# Designing an antibody Fv against a Clostridioides regulatory protein

The target is a regulatory protein from Clostridioides, or possibly one domain of it: MEFLGTRIRERRKELGLTIEQLSEKIDIGYNHLSNIERGRKIPSLSTFLELINALDISADIILKDSVEHVKPNVLNEITNKLEDLNPDQLRTVEEVLTVLIKNLKYLENKD

The starting Fv, numbered sequentially along each chain, is: VH: QVQLVQSGAEVKKPGASVKVSCKAFGYTSTSPQSHWVRQAPGQGLEWVGWISIYLGTTNYAQKFQGRVTMTRDTSISTAYMELSRLRSDDTAVYYCARFDESEPDSFIWGQGTMVTVSS VL: DIQMTQSPSSVSASVGDRVTIACRASESVEGSVNWYQQRPGKAPQLLIYAADYLQSGVPSRFSGSGSGTDFTLTINSLQPEDFATYYCQQGFGRRLTFGGGTKLEIK

The two are predicted to dock like this:
């Protein structure tokens, strides 16, 4: 997910935030946020939501190049599916998406 | 190459304080945090805390809160860790360490400073 | 603080053996786990970062895996220079924590 990390980094810089400041704002380690921005780690759904809220940016902008042919209507459809979920259900979605995104990145690099 | 060079070994009595320095040499990445990790003889690694080189802010392990103070002097690229009210169980090698942000997967360690606390 | 529980505390093995070392976090660390090797009298050295990325210059016989709370370091075909102590460390939190260490000894 190198595009996801790059877009997070770009938005952070637009806001004039250091990695230290953003990591403090969302209560994660400096190194973890650095790894997310460099594409070394895929954030959990919880961490991702904290990131986009702290960065004041929509999910469709951040995810634009991370899924091939992603369009605003696809991102909106995903968002709509999440609106009706309670916290426990969102946690389940988070686990599935985390594994799915990691496997998509692995398959891209392997082949 | 980036190197971290620490001050020399210290022998202290219980109740005293010790201040260890860690100077960075060479082309250094923009990593803002200097970490301190200690290791008692025959024991594992124990994180003491970090100081932001650029902001001067700190975060200490709860065990050391109230006894540790970390400072830095950016003009000479040096971080300091001071541990007060020393006890015999503070006898350890104290390491400084920094992430290299040009390679954030690099965690560069100093050579260690032995601090011996004996009555 | 996030606790890292490392097992076993020691292992005896022969050159050529496959060794696996486990590390369990008290809560999810989102794959932000490093592994270090420490030879006697030396500072620790980074082997694996972000759970499964090999540090530059580290032999390919080392590998890391895991997610959530459960992580492993594997050494395939153990070499004489691999007899050392190994530590895991989480970097997900604002405060770092280390596992208790695993001493790898020659049988």
């Amino acid at each position: 997910m190198e595009f996801l990390g790059t877009r997070i980094r770009e938005r952070r810089k637009e806001l004039g935030l250091t990695i230290e400041q953003l990591s403090e704002k969302i209560d994660i380690g400096y190194n973890h946020l650095s790894n997310i921005e460099r594409g070394r780690k895929i954030p959990s759904l919880s961490t991702f939501l904290e990131l986009i809220n702290a960065l004041d940016i929509s999910a469709d902008i951040i995810l634009k190049d991370s899924v091939e042919h992603v369009k605003p209507n696809v991102l909106n459809e995903i968002t709509n599916k999440l609106e009706d979920l309670n916290p426990d259900q969102l946690r389940t979605v988070e686990e599935v998406l985390t594994v799915l995104i990691k496997n998509l990145k692995y398959l891209e690099n392997k082949d | 190459q980036v190197q971290l060079v620490q001050s020399g070994a210290e022998v202290k009595k219980p109740g005293a304080s010790v201040k260890v320095s860690c100077k960075a040499f060479g082309y250094t990445s923009t990593s803002p945090q200097s970490h301190w990790v200690r290791q008692a003889p025959g024991q594992g690694l124990e994180w003491v805390g970090w100081i932001s080189i650029y902001l001067g802010t700190t975060n200490y392990a709860q065990k050391f809160q109230g006894r540790v103070t970390m400072t830095r002097d950016t003009s000479i690229s040096t971080a300091y860790m001071e541990l007060s009210r020393l006890r015999s169980d503070d006898t350890a090698v104290y390491y400084c360490a920094r992430f290299d942000e040009s390679e954030p997967d690099s965690f560069i360690w100093g050579q260690g400073t032995m601090v011996t606390v004996s009555s | 603080d996030i606790q890292m529980t490392q097992s076993p505390s020691s292992v005896s093995a022969s050159v050529g053996d496959r060794v696996t070392i486990a590390c369990r976090a008290s809560e999810s660390v989102e794959g932000s786990v490093n592994w270090y090797q420490q030879r006697p009298g030396k500072a620790p050295q980074l082997l694996i970062y972000a759970a499964d990325y090999l540090q530059s210059g580290v032999p390919s016989r080392f590998s890391g895996s895991g997610s959530g709370t459960d992580f492993t370091l594997t050494i395939n075909s153990l070499q004489p220079e691999d007899f050392a102590t190994y530590y895991c460390q989480q970097g997900f939190g604002r405060r770092l924590t280390f596992g208790g260490g695993t001493k790898l000894e020659i049988k």

All structures and outcomes here are computed predictions, judged at the binding interface, and none is a measurement.

1. The edit light G31E puts an acid in CDR-L1, replacing a glycine that only grazes target K41. It is predicted to be harmless but no improvement, so the starting design remains the baseline. The glutamate lies against target K41 and forms a salt bridge with it, while the backbone of light A50 loses its hydrogen bond to the same lysine. One interaction may simply replace the other.

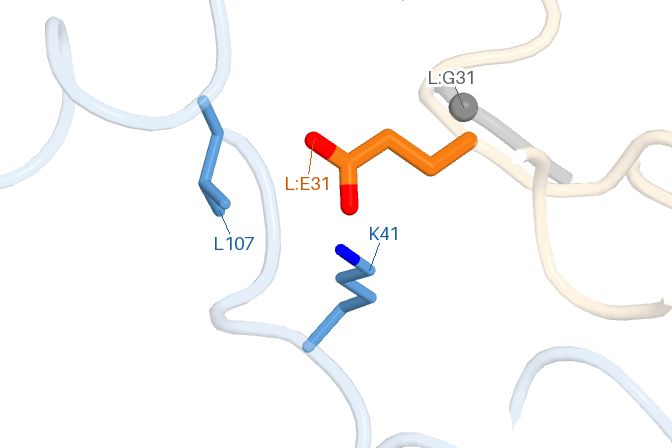
Light G31E with target K41 and L107, showing the old side chain in gray, the new one in orange and the target residues in blue. Dashes in these pictures mark polar contacts in a single prediction; the text counts only contacts that most of the models share.

2. Light S32R lengthens a small CDR-L1 side chain that rests against target H32. This mutant is predicted to be very harmful and is set aside. The complex has no reliable modelled arrangement, so no new contacts can be assigned. A long, positive arginine probably cannot fit where the serine sits.

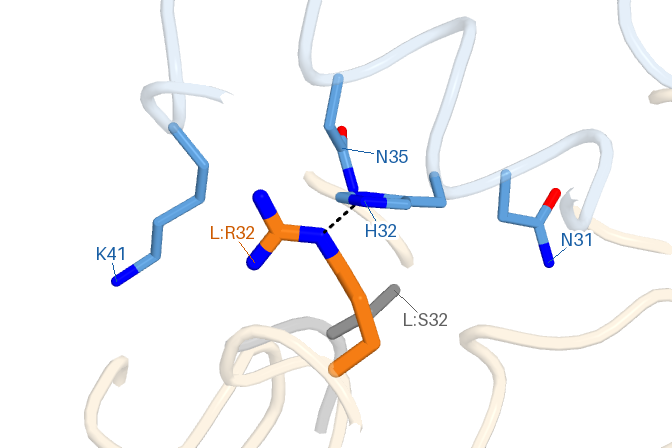
Light S32R with target N31, H32, N35 and K41.

3. Light N34H replaces a CDR-L1 asparagine that just reaches target N31. The predicted effect is neutral, and the baseline stands. The histidine makes no consistent contact with the target, and heavy E101 loses a backbone hydrogen bond to target R38. The edited position seems to contribute little directly.

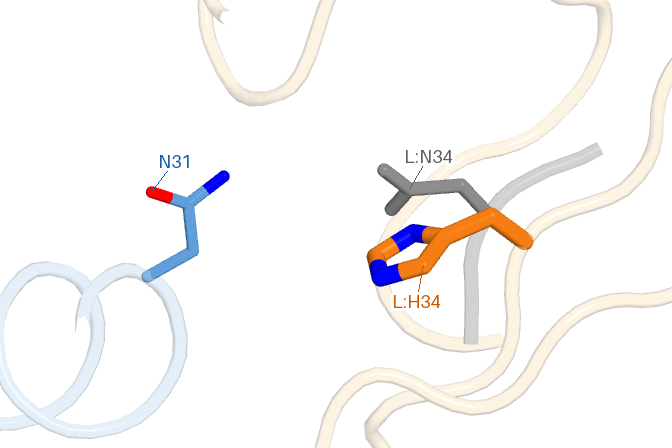
Light N34H with target N31.

4. Light Y53D removes a CDR-L2 tyrosine that leans on target R40 and hydrogen-bonds to its backbone. The edit is predicted to be harmless, though with no gain it is not kept. The aspartate has no lasting target contact, but heavy S31 now meets target Y30 and heavy D105 hydrogen-bonds to target N35. Either these gains compensate or the tyrosine matters less than its contacts suggest.

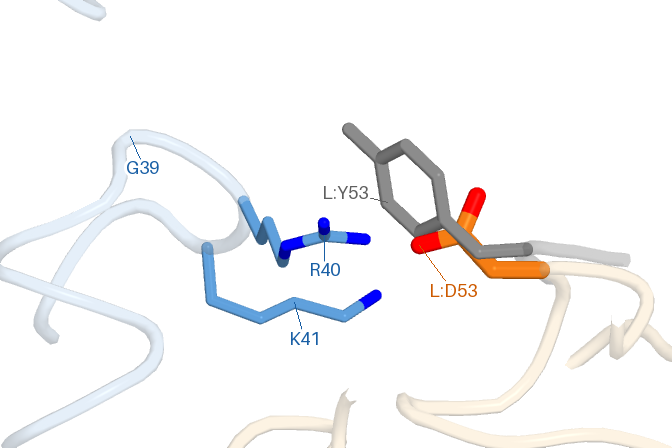
Light Y53D with target G39, R40 and K41.

5. Heavy P32A changes a CDR-H1 proline that sits against target E20 and Y30. It is predicted to be helpful, and this mutant becomes the baseline. The alanine only brushes target E20, and the main changes lie elsewhere. Heavy E101 gains a salt bridge to target R12 and contact with target I19, and its hydrogen bond to target Y30 now comes from its backbone. Light Y53 loses its bond to the backbone of target R40. Removing the rigid proline ring may let the heavy-chain loops settle more favorably.

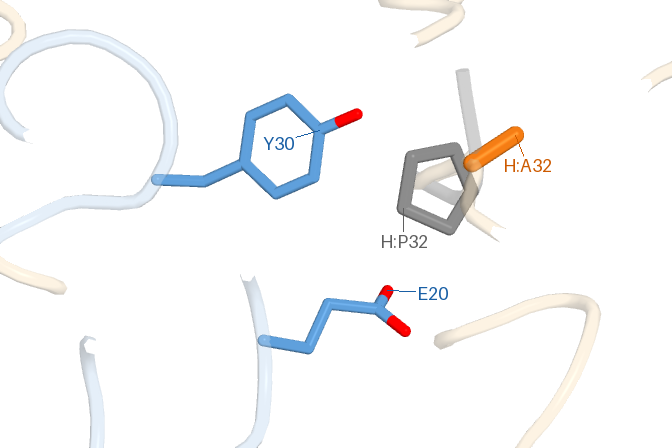
Heavy P32A with target E20 and Y30.

6. Light E30L replaces a CDR-L1 glutamate that hydrogen-bonds to target H32, S44 and T47, as well as to the backbone of that serine. The prediction is that this edit is severely harmful, so the glutamate stays. No dependable bound structure emerges for the mutant. Leucine has similar bulk but cannot accept hydrogen bonds through its side chain, so it probably leaves this cluster of polar groups without a partner.

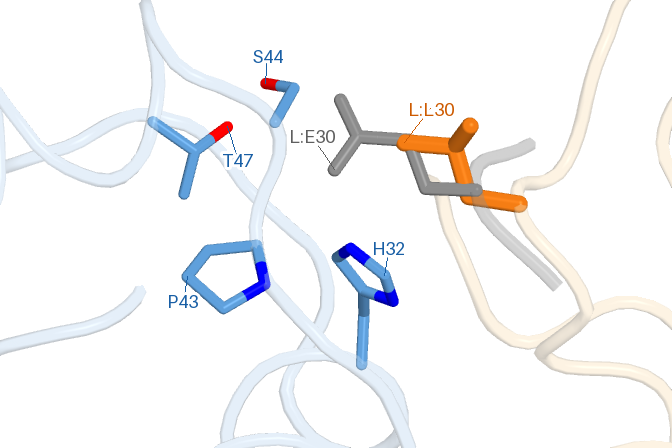
Light E30L with target H32, P43, S44 and T47.

7. Light G93Y adds an aromatic ring to CDR-L3, where the glycine makes only glancing contact with target I28 and G29. It is predicted to make little difference and is not carried forward. The tyrosine touches the same residues just as faintly, which suggests that the ring finds room but no useful surface to cover.

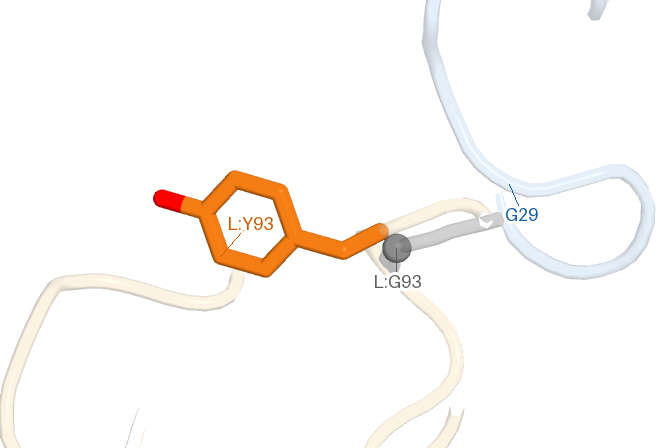
Light G93Y with target G29.

8. Light G93S puts a small polar side chain on the same glycine at the edge of target I28 and G29. This edit is predicted to be helpful and joins heavy P32A in the baseline. The contacts are unchanged and do not explain the gain. Serine may steady the loop in a way that neither flexible glycine nor bulky tyrosine does.

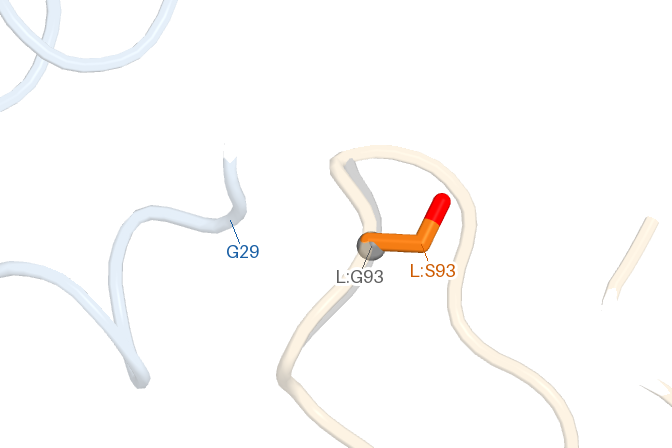
Light G93S with target G29.

9. Heavy P104D exchanges a CDR-H3 proline that lies against target R38 for an acid. The exchange is predicted to be neutral, leaving the baseline as it is. The aspartate gives up that contact and only skims target R40. It forms no salt bridge, which may be why a negative charge near these arginines brings no benefit.

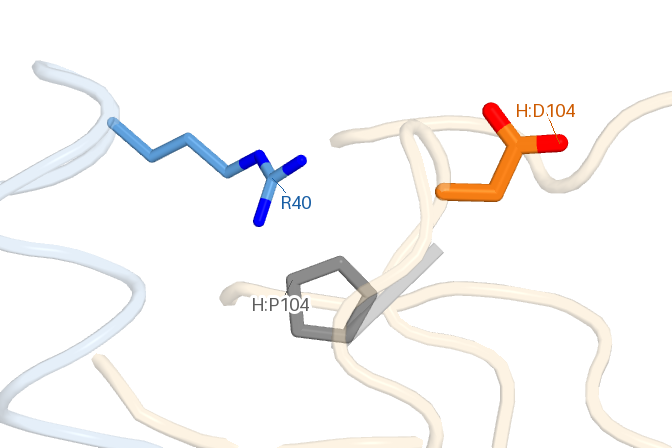
Heavy P104D with target R40, the old binder laid onto the new pose.

10. Heavy S52D alters a CDR-H2 serine that hydrogen-bonds to target E20. Predicted to be helpful, the edit is added to the baseline. The aspartate loses that bond and hardly touches the glutamate, which instead bonds to the backbone of heavy A32. Heavy W50 also comes against target E24 and light Q89 hydrogen-bonds to target N31, while heavy Q33 leaves target Y30. Since neighboring acids ordinarily repel, the benefit probably comes from this rearrangement and not from any direct attraction.

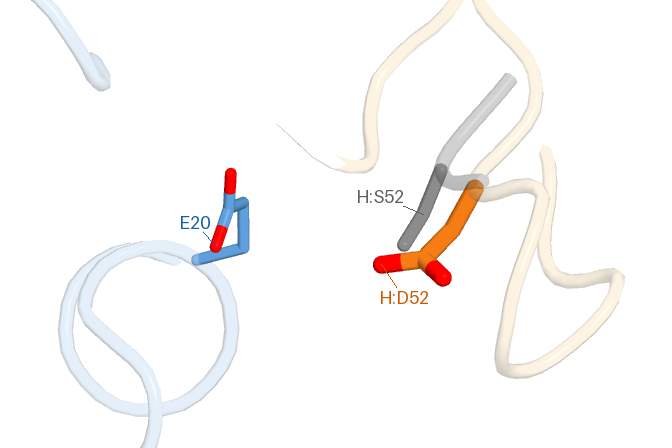
Heavy S52D with target E20.

11. Heavy S31D replaces a CDR-H1 serine that hydrogen-bonds to target E20 and touches target Y30. The mutant is predicted to be harmless, with no advantage over the baseline, and is not kept. The aspartate forms a salt bridge with target R12, contacts target T18 and I19, and hydrogen-bonds to target Y30 and the backbone of target I19. However, heavy A32 loses its backbone bond to target E20, and heavy W50 leaves target E24. These losses, along with the cost of stripping water from a charged group, may cancel the gains.

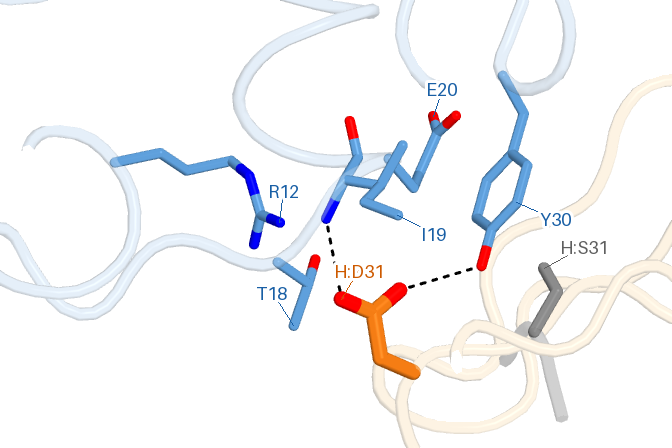
Heavy S31D with target R12, T18, I19, E20 and Y30, the old binder laid onto the new pose.

12. Heavy F99Q substitutes a polar amide for a CDR-H3 ring that nestles against target Y30 and N31. The edit is predicted to be harmful, and the baseline keeps its phenylalanine. Glutamine still reaches target Y30 and adds a hydrogen bond to target N31. Target E20 loses its bonds to heavy S31 and A32 while gaining one to heavy Q33. The flexible amide seems a poor substitute for a broad, flat packing surface.

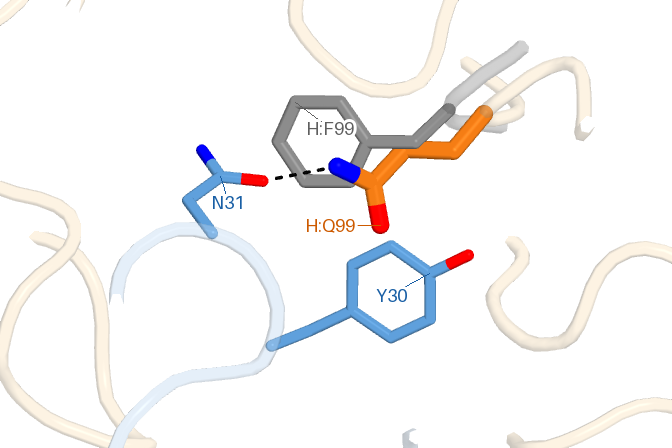
Heavy F99Q with target Y30 and N31.

13. Heavy F99N puts a shorter amide in place of the same ring against target Y30 and N31. It is predicted to be strongly harmful and is discarded. Asparagine scarcely reaches either residue, and heavy S31 and A32 again lose their bonds to target E20. The decline from phenylalanine through glutamine to asparagine suggests that this position needs both reach and bulk.

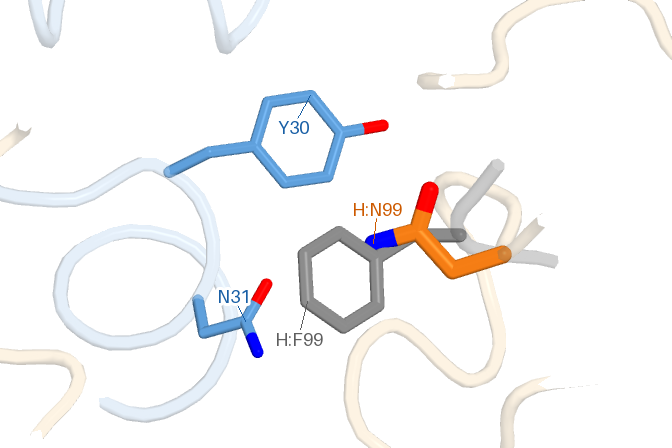
Heavy F99N with target Y30 and N31.

14. Light Y49Q changes a framework tyrosine that rests on target R40. No appreciable change is predicted, so the baseline holds. The glutamine hydrogen-bonds to target N31, while light Q89 loses its own bond to that residue. Heavy E101 gains bonds to target Y30 and S34, and heavy W50 parts from target E24. The exchanges appear to balance.

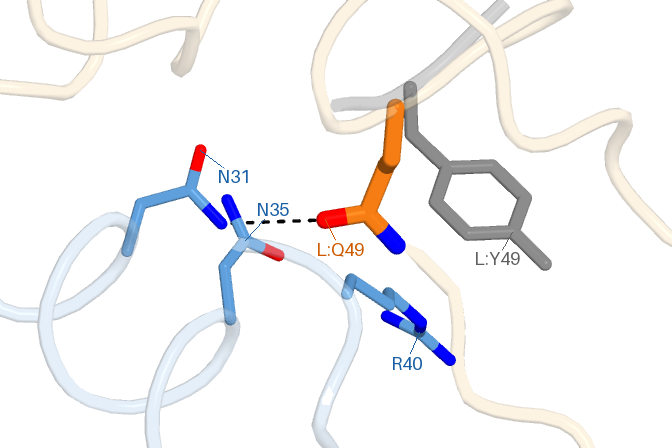
Light Y49Q with target N31, N35 and R40.

15. Heavy A32P returns proline to CDR-H1, where the alanine now touches target E20 and bonds to it through the backbone. This reversal is predicted to be harmful, and alanine is retained. Proline still touches target E20 but loses the hydrogen bond, probably because it has no backbone NH to donate. Heavy W50 also loses contact with target E24, and light R94 loses its salt bridge to target D27. Alanine is thus preferred to proline in both backgrounds tested.

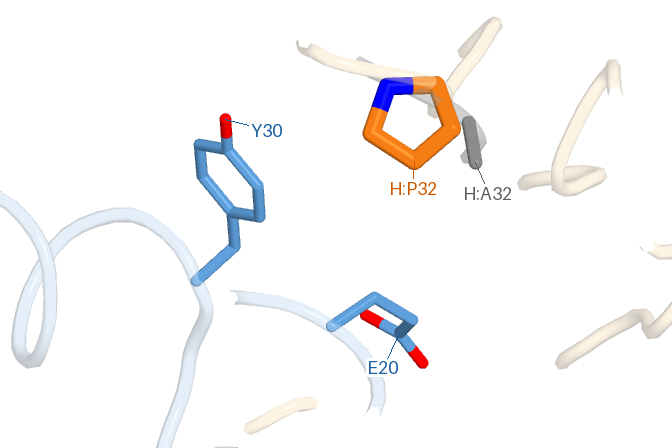
Heavy A32P with target E20 and Y30.

The best design overall is heavy P32A + heavy S52D + light G93S. Together these edits are predicted to be very helpful relative to the start, and the interface is modelled with confidence.

Its sequence is: VH: QVQLVQSGAEVKKPGASVKVSCKAFGYTSTSAQSHWVRQAPGQGLEWVGWIDIYLGTTNYAQKFQGRVTMTRDTSISTAYMELSRLRSDDTAVYYCARFDESEPDSFIWGQGTMVTVSS VL: DIQMTQSPSSVSASVGDRVTIACRASESVEGSVNWYQQRPGKAPQLLIYAADYLQSGVPSRFSGSGSGTDFTLTINSLQPEDFATYYCQQGFSRRLTFGGGTKLEIK

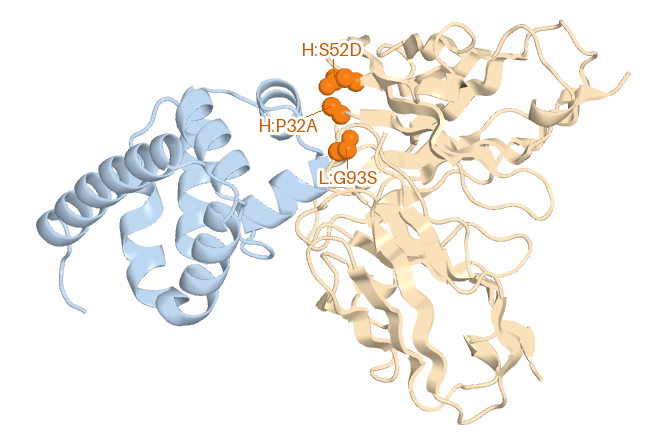
The whole final complex, with the target in pale blue, the binder in pale orange and the side chains that differ from the start as orange spheres.

Against this target, the predictions favor preserving three positions above all. Light E30 supplies a hydrogen-bond acceptor for target H32 and S44, light S32 offers a small polar group to target H32 and N35, and heavy F99 lays an aromatic ring against target Y30 and N31. Complementary charges surround them in the model. Heavy E103, heavy D105 and light D52 face the basic patch of target R38, R40 and K41, while light R94 pairs with target E24 and D27, although no mutant changes these four binder residues.

The predictions also favor alanine at heavy position 32, with its backbone free to bond to target E20, along with aspartate at heavy 52 and serine at light 93, both of which seem to act indirectly. They argue against leucine at light 30, arginine at light 32, an amide at heavy 99 and proline at heavy 32. They give little reward to an added salt bridge or hydrogen bond at the edited position when existing contacts are lost in exchange.